Mutating a minibinder against a Ruminococcus HTH-like domain-containing protein

The target is an HTH-like domain-containing protein from Ruminococcus.

Target sequence, possibly one domain of the protein: MKGAIFMKQIFVLTYNYTNKKLAQMAIACVIRCRSTHGKQLRVRDIIEMNRPGLYQQLSRGDKCRVGRAVSKLYNQGMLPHLTKGKKKGSTNTYFC

Starting binder sequence: SEEEREAARKEAKEILEMAKNSKFGEDEDDTVRDNAIFIIAFKFKEGKLSLDQARLVLDIVEAQ

Computed backbone of the complex, before any changes:
């Protein structure tokens, strides 16, 4: 019973993202991100720290999509170990 | 510690079984590994996994 309800909640979450693969990659990188000791990180920094070369392989559109995915996951409370930092230009930053 | 790693192996096994027995969406694209990643994140969000446990479980799941 709990497994079925839990699975439905996860389905709703993944259905709400147009690119589940980017969201999954972003989650893995963010969970692995070690403390940055007060340094602000962009999503590109988090991904490159944990999967070097991966961010640069993404299309321009997918770079935008992964940034939005992290913001959406953050706003949903899915990334509780992150703290949102000051924007650098239009780009969201985070502390791990 | 080996106790933490063994606990993570047991948790990963349970999470992989949840992911395998799940019918997330109707798409062929959904993989057991990918679904397990979302389960890890959800358990971490709910406080059912510590961050250190989530990382160990994630390492095990991604090695599959």
């Amino acid at each position: 019973m709990k497994g079925a309800i839990f699975m439905k909640q996860i389905f709703v979450l993944t259905y709400n993202y147009t690119n589940k693969k980017l969201a999954q990659m972003a989650i893995a990188c963010v969970i692995r991100c070690r403390s940055t000791h007060g340094k602000q990180l962009r999503v590109r920094d988090i991904i490159e720290m944990n999967r070097p070369g991966l961010y640069q392989q993404l299309s321009r559109g997918d770079k935008c999509r992964v940034g939005r995915a992290v913001s959406k996951l953050y706003n949903q409370g899915m990334l509780p170990h992150l703290t949102k930092g000051k924007k650098k230009g239009s780009t969201n930053t985070y502390f791990c | 510690s080996e106790e933490e790693r063994e606990a993570a192996r047991k948790e990963a096994k349970e999470i992989l079984e949840m992911a395998k027995n799940s019918k997330f969406g109707e798409d062929e694209d959904d993989t057991v590994r990918d679904n397990a990643i979302f389960i890890i994140a959800f358990k971490f969000k709910e406080g059912k996994l510590s961050l250190d446990q989530a990382r160990l479980v994630l390492d095990i799941v991604e090695a599959q």

All structures and binding outcomes here come from computation, and none has been measured.

Round 1. The predicted effect of Gly25Leu on binding is strongly negative. Gly25 sits in a binder loop and only grazes target Phe11, and the leucine variant cannot be placed reliably on the target. Glycine allows backbone angles that other residues resist, so the loop may need that freedom, or may simply lack room for a side chain. The starting design remains the parent sequence, the one that receives the next mutation.

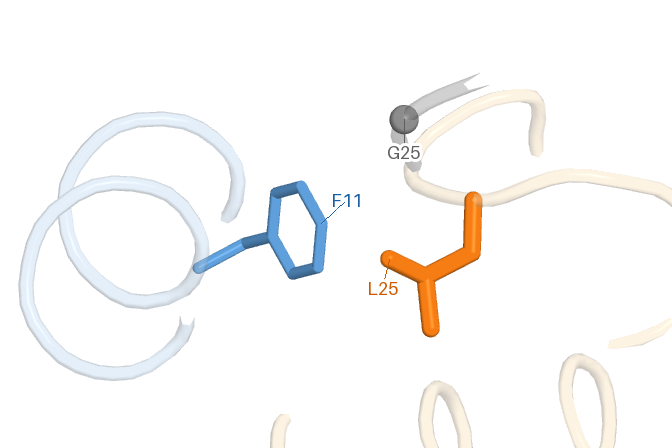
Gly25Leu near target Phe11, with the old residue in gray, the new side chain in orange and target residues in blue. Here and below, any dashes link polar atoms that lie close in one sampled model; the discussion ignores those that don't recur across predictions.

Round 2. With Ile37His and Lys45Leu, the binder is predicted to be much looser than the parent sequence. Both positions are in helix 2, where Ile37 rests against target Gln24 and Ile27, and Lys45 against target Gly77 and Met78. No dependable complex emerges for the variant. A polar histidine ring may fit poorly beside Ile27, but the two mutations cannot be judged separately, and both are dropped.

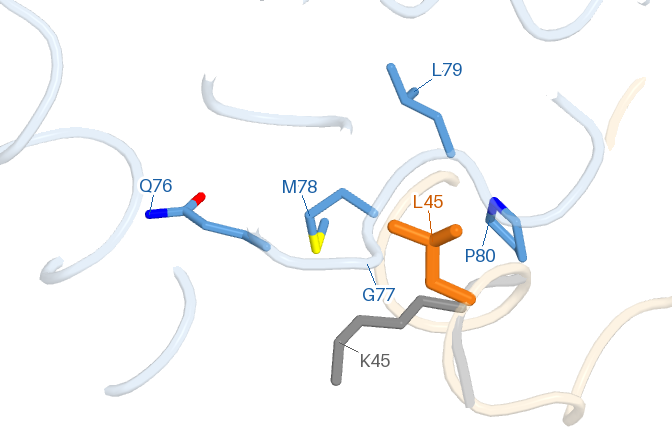
Lys45Leu overlaid on the parent pose, near target Gly77, Met78 and Pro80.

Round 3. The variant assessed here carries Asp34Asn and Phe42Tyr, and its modelled binding is stronger than that of the parent sequence. In helix 2, position 34 trades a salt bridge with target Lys21 for a hydrogen bond to target Gln24, which it still lies against. Phe42 touches target Phe6, Gln9, Ile10 and Met78, whereas Tyr42 keeps only Phe6 in this model. Elsewhere, binder Phe24 exchanges target Ile10 for Lys8, binder Met18 leaves target Met7, and binder Asp30 loses its salt bridge to target Lys20. Pairing the asparagine and glutamine amides may help, but the contacts do not clearly explain the gain, and neither mutation can claim it alone. The double mutant becomes the parent sequence.

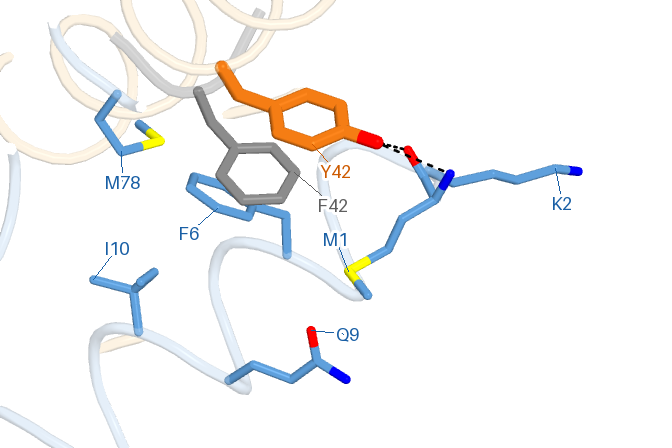
Phe42Tyr with target residues including Phe6, Gln9, Ile10 and Met78.

Round 4. Judged against the parent sequence, Phe24Val gives weaker predicted binding. From its loop, Phe24 reaches Met7, Lys8 and Phe11 on a target helix, while valine reaches only Phe11. Both side chains are hydrophobic, so the loss probably reflects the length and broad face of the ring. Phe24 stays.

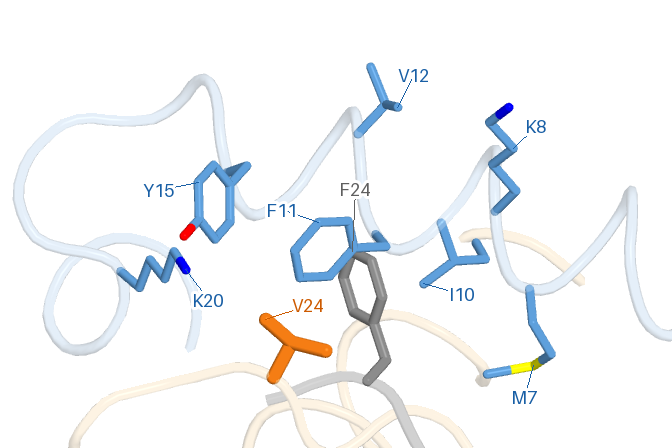
Phe24Val with target residues including Met7, Lys8 and Phe11.

Round 5. As for Ile37Thr with Arg55Tyr, this binder is expected to hold the target far more loosely. In the parent sequence, Ile37 meets target Gln24 and Ile27. Arg55, in helix 3, hydrogen bonds to the backbone of target Ile31 and Cys33 and lies along Ile31, Arg32 and Arg34, despite the nearby positive charge of Arg34. The variant has no trustworthy bound structure. Tyrosine is unlikely to reproduce arginine's hydrogen bonding, and threonine offers less nonpolar surface than isoleucine, so either could be responsible. Neither is kept.

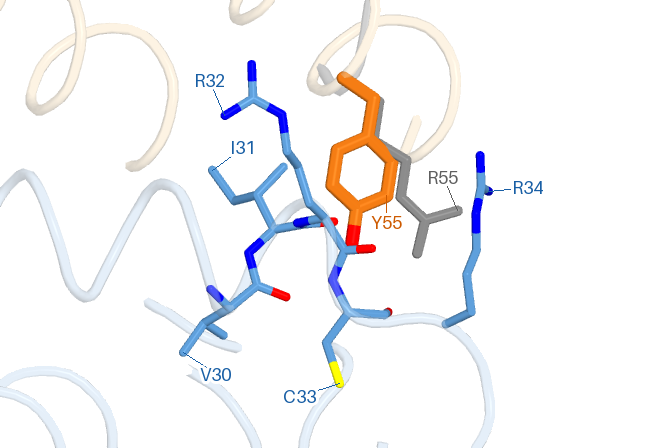
Arg55Tyr overlaid on the parent pose, beside target Ile31, Arg32, Cys33 and Arg34.

Round 6. Once Asp30Trp is made, the predicted interaction with the target is weakened. Loop residue Asp30 makes only marginal contact with target Lys21, while tryptophan settles against target Thr14 and Lys20. Binder Tyr42 also picks up target Gln9, and binder Lys43 picks up target Phe6. These added contacts do not explain the result, although giving up a negative charge near the target's lysines may carry a cost. The parent sequence keeps Asp30.

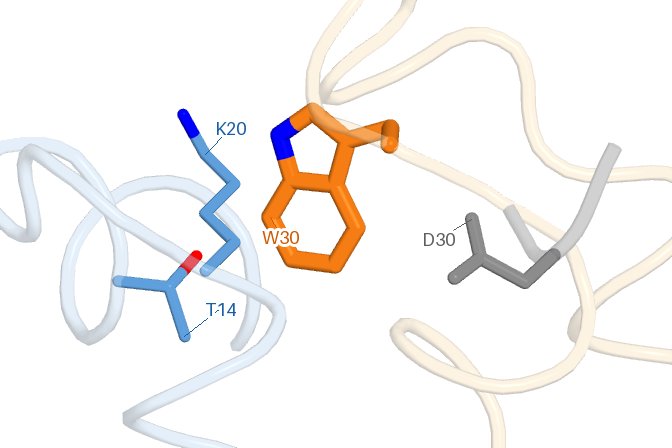
Asp30Trp near target Thr14 and Lys20, with the old binder overlaid on the new pose.

Round 7. The combined effect of Asp52Tyr and Leu58Tyr on computed binding is sharply negative. Both are in helix 3, where Asp52 just brushes target Arg34 and Leu58 nestles among target Ala28, Ile31 and Arg32. Modelling finds no convincing arrangement for the variant. Tyrosine may be too bulky for the leucine's site, and losing an acid near the target's arginines could also matter. The pair is discarded without showing which is to blame.

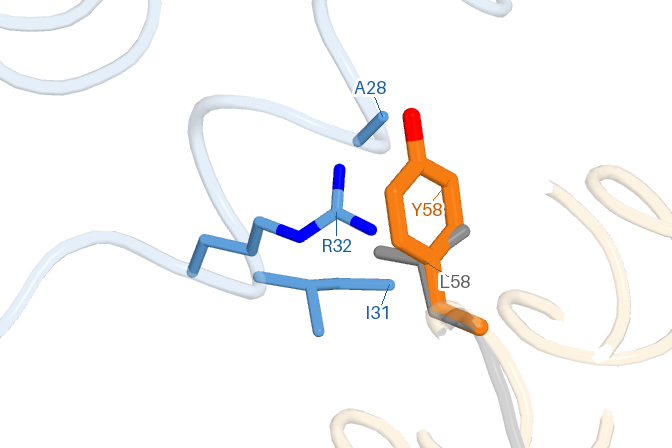
Leu58Tyr overlaid on the parent pose, with target Ala28, Ile31 and Arg32.

Round 8. Asp59Gly yields a binder predicted to be looser than the parent sequence. Asp59, in helix 3, forms a salt bridge with target Arg32, which glycine scarcely contacts. New contacts appear elsewhere, with binder Asn35 hydrogen bonding to target Lys20 and binder Phe38 touching target Met7, but they apparently do not compensate. The missing charge pair is a likely cause, and glycine may also destabilize the helix. Asp59 is retained.

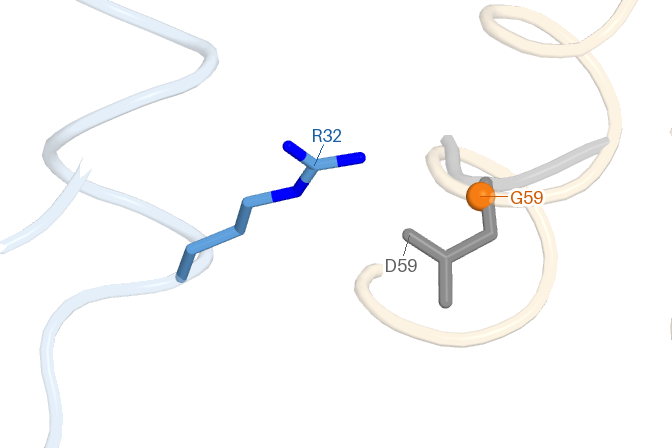
Asp59Gly opposite target Arg32.

Round 9. Here the variant is Phe44Glu with Lys45Ala, and its predicted binding is far weaker than that of the parent sequence. These neighbors in helix 2 cover a target loop, Phe44 at Pro80 and His81, and Lys45 at Gly77 and Met78. The variant's placement is too uncertain to read new contacts from. Replacing a hydrophobic ring with a charge while shortening the next side chain plausibly undoes that packing, though their shares are unknown. Neither mutation goes forward.

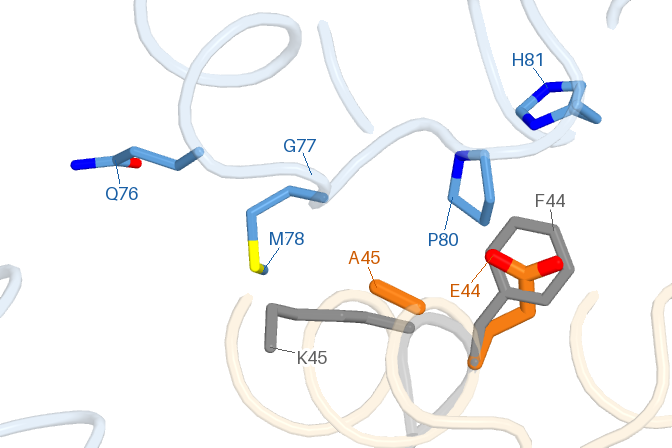
Phe44Glu and Lys45Ala overlaid on the parent pose, near target Gly77, Met78, Pro80 and His81.

Round 10. Compared with the parent sequence, Phe38Ile greatly diminishes modelled binding. Phe38 projects from helix 2 to target Ile10, Ala23, Gln24 and Ile27, bridging separate helical stretches of the target. With isoleucine, no reliable binding mode is found. A shorter side chain that branches near the backbone probably cannot fill the space the flat ring occupies, however hydrophobic it is. Phe38 stays.

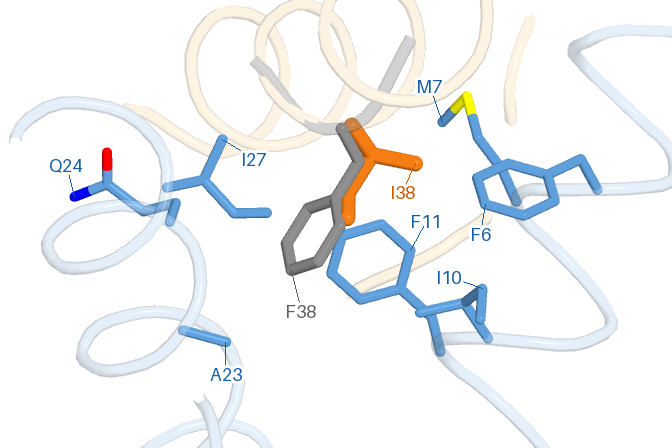
Phe38Ile overlaid on the parent pose, with target residues including Ile10, Ala23, Gln24 and Ile27.

Round 11. Regarding Leu58Lys, the binder is predicted to grip the target much more loosely. Leu58 fits against target Ala28, Ile31 and Arg32, and the lysine variant has no well-defined position on the target. Lysine would bring a positive charge onto a largely nonpolar patch next to an arginine, a likely mismatch. The mutation is dropped, and unlike round 7 it shows that position 58 is sensitive by itself.

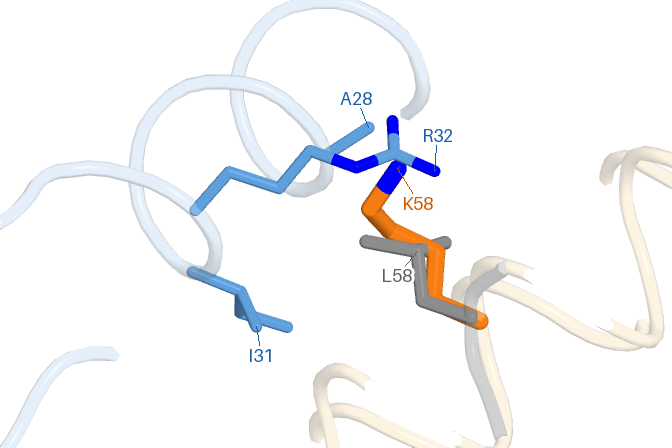
Leu58Lys overlaid on the parent pose, with target Ala28, Ile31 and Arg32.

Round 12. With Ser22Asn in place, the computed interaction is about the same as in the parent sequence. Ser22, in a loop, leans on target Met7, while asparagine only skims it. That contact seems to contribute little, at least when one small polar residue replaces another. The parent sequence keeps its serine.

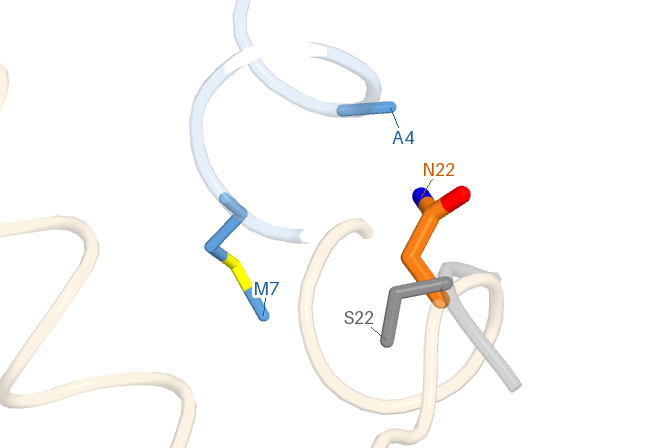
Ser22Asn near target Ala4 and Met7.

Round 13. The effect of Ala41Gly on predicted binding is heavily negative. Ala41, in helix 2, presses on target Ile27, whereas glycine has only glancing contact with target Ile27, Ile31 and Met78. Binder Glu62 gains a salt bridge to target Arg51, and binder Phe24 loses target Met7. Removing the methyl group probably leaves a gap in the hydrophobic interface and may loosen the helix as well. Ala41 is kept.

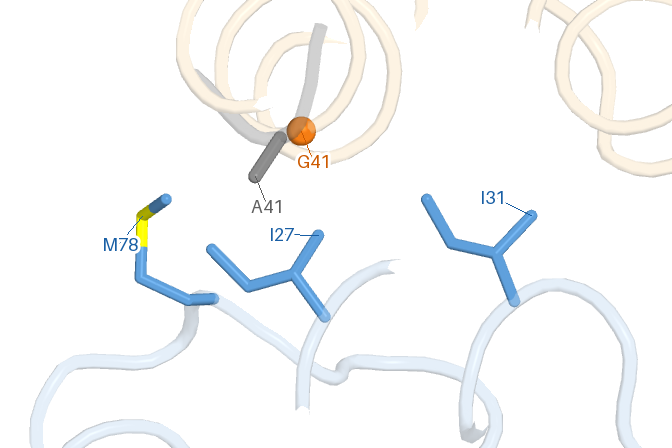
Ala41Gly with target Ile27, Ile31 and Met78.

Round 14. Asn34Lys together with Ile40Met gives a binder expected to be far looser than the parent sequence. Within helix 2, Asn34 touches and hydrogen bonds to target Gln24, and Ile40 hardly reaches target Ile31. No credible complex is obtained for the variant. Lysine at 34 might be repelled by target Lys21, the partner of the original aspartate, but a contribution from the methionine cannot be excluded. Both mutations are set aside.

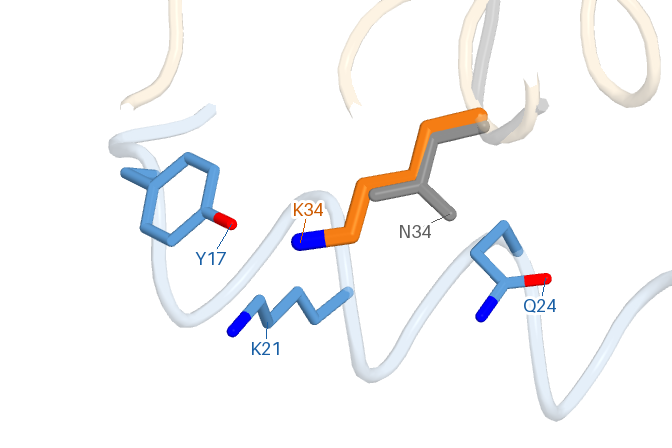
Asn34Lys overlaid on the parent pose, near target Tyr17, Lys21 and Gln24.

Round 15. The variant in question is Phe44Leu, and its predicted binding is stronger than that of the parent sequence. Phenylalanine at this helix 2 position lies against target Pro80 and His81, while leucine engages target Ile31. Binder Lys43 gains contact with target Phe6, and binder Phe24 loses target Lys8. Leucine may fit the aliphatic surface around Ile31 better while keeping the site hydrophobic, as the glutamate of round 9 would not. Phe44Leu joins Asp34Asn and Phe42Tyr in the parent sequence.

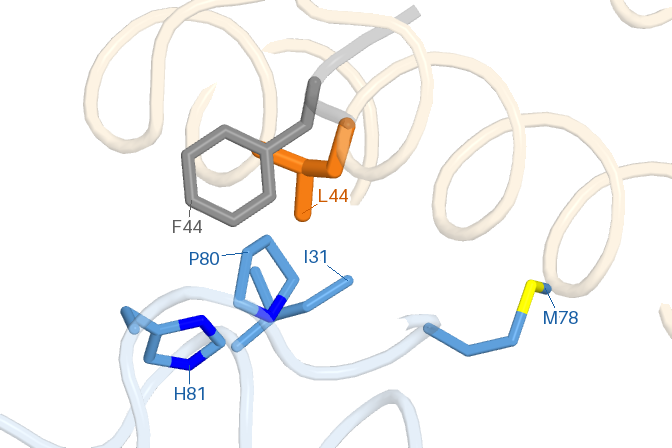
Phe44Leu with target Ile31, Met78, Pro80 and His81.

Round 16. Set against the parent sequence, Leu51Asn greatly reduces computed binding. Leu51, in helix 3, contacts target Ile31 and His81, but asparagine keeps only a faint touch on His81, and the binder shifts on the target. Binder Asp30 now meets target Lys20 and makes a backbone hydrogen bond to target Gln24, which also bonds to binder Arg33. Meanwhile, binder Met18, Ile37 and Phe38 lose target Phe6, Ile27 and Thr14, respectively. This suggests that the leucine helps anchor the whole interface and that the new polar contacts are a poor substitute. Leu51 stays.

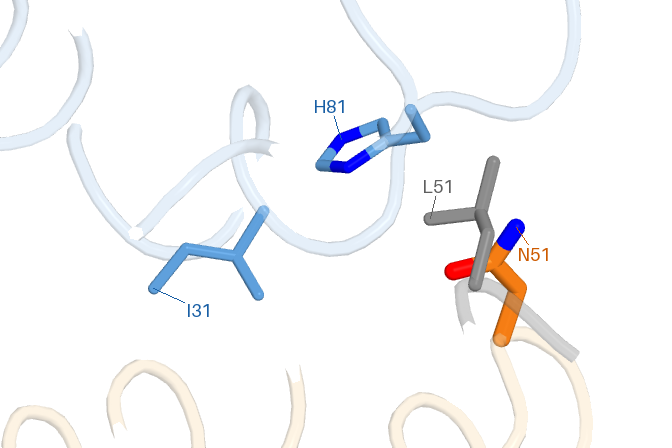
Leu51Asn beside target Ile31 and His81.

Round 17. As for Tyr42Lys, the binder is modelled as holding the target far more loosely. In the current parent sequence, Tyr42 sits among target Phe6, Ile10, Leu13 and Met78 and hydrogen bonds to target Gln9. Lysine only grazes Met78. Binder Met18, Phe24 and Phe38 also lose target Phe6, Phe11 and Thr14, respectively, while binder Asn35 gains a hydrogen bond to target Lys20. This mostly nonpolar site accommodates either phenylalanine or tyrosine, so it probably needs a broad ring that a slender, charged chain cannot replace. Tyr42 is retained.

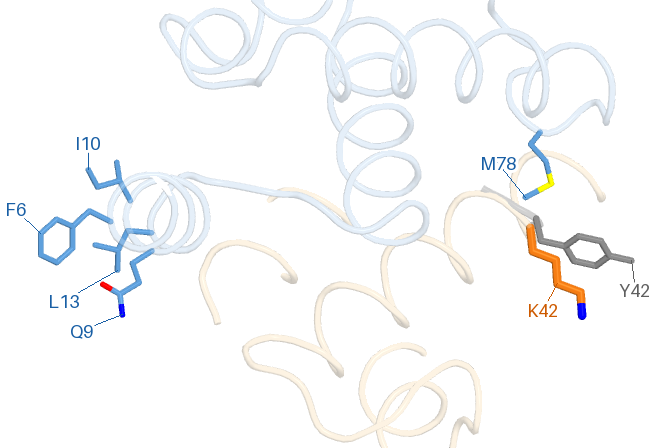
Tyr42Lys with target Phe6, Gln9, Ile10, Leu13 and Met78.

Round 18. Once Ile37Tyr and Phe38Lys are made, the predicted interaction is severely undermined. In the parent sequence, Ile37 covers target Gln24 and Ile27, and Phe38 contacts target Thr14, Tyr17, Ala23 and Ile27. The variant cannot be positioned with any certainty. Losing the ring at 38 could be enough, given round 10, but the new charge and the extra bulk at 37 may contribute. Neither mutation is adopted.

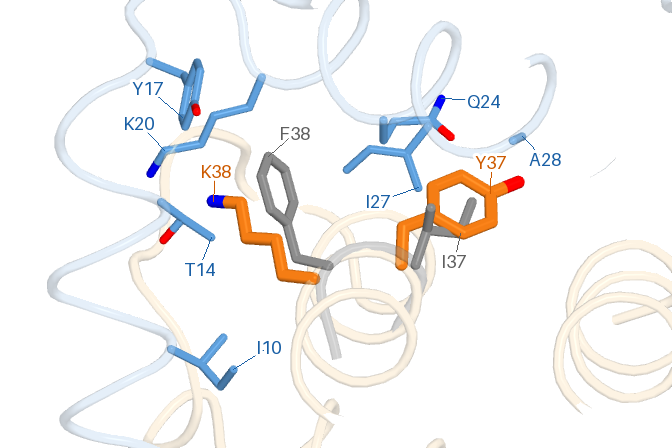
Ile37Tyr and Phe38Lys overlaid on the parent pose, with target residues including Thr14, Tyr17, Gln24 and Ile27.

The best design overall carries Asp34Asn, Phe42Tyr and Phe44Leu. Its predicted binding is far better than that of the starting design, and its interface is modelled with confidence.

Final binder sequence: SEEEREAARKEAKEILEMAKNSKFGEDEDDTVRNNAIFIIAYKLKEGKLSLDQARLVLDIVEAQ

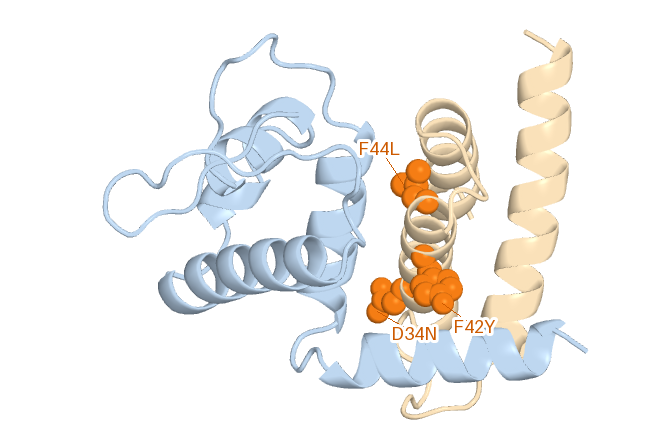
The whole final complex, with the target in pale blue, the binder in pale orange and the side chains from Asp34Asn, Phe42Tyr and Phe44Leu as orange spheres.

The predictions favor a binder that lays a closely fitted hydrophobic face, built mainly from helix 2, across the target's helices. They prefer aromatic rings at binder position 24 for target Met7 and Phe11, at 38 for the space between target Thr14 and Ile27, and at 42 for the site around target Phe6, Ile10 and Met78. Alanine at 41 suits target Ile27, and leucines at 44, 51 and 58 gather around target Ile31. Binder Ile37 and Lys45 also look worth keeping, although they are only ever mutated in pairs.

Around that core, the predictions favor an acid at binder position 59 facing target Arg32, which binder Glu62 also pairs with. Asparagine at 34 beside target Gln24 and arginine at 55 bonding to the target backbone fit too, again on evidence from paired mutations. The things to avoid are charged or polar replacements for the core hydrophobic residues, smaller aliphatic side chains at 24 and 38, glycine at helical positions 41 and 59, and bulky residues at loop positions 25 and 30, even where they add contacts.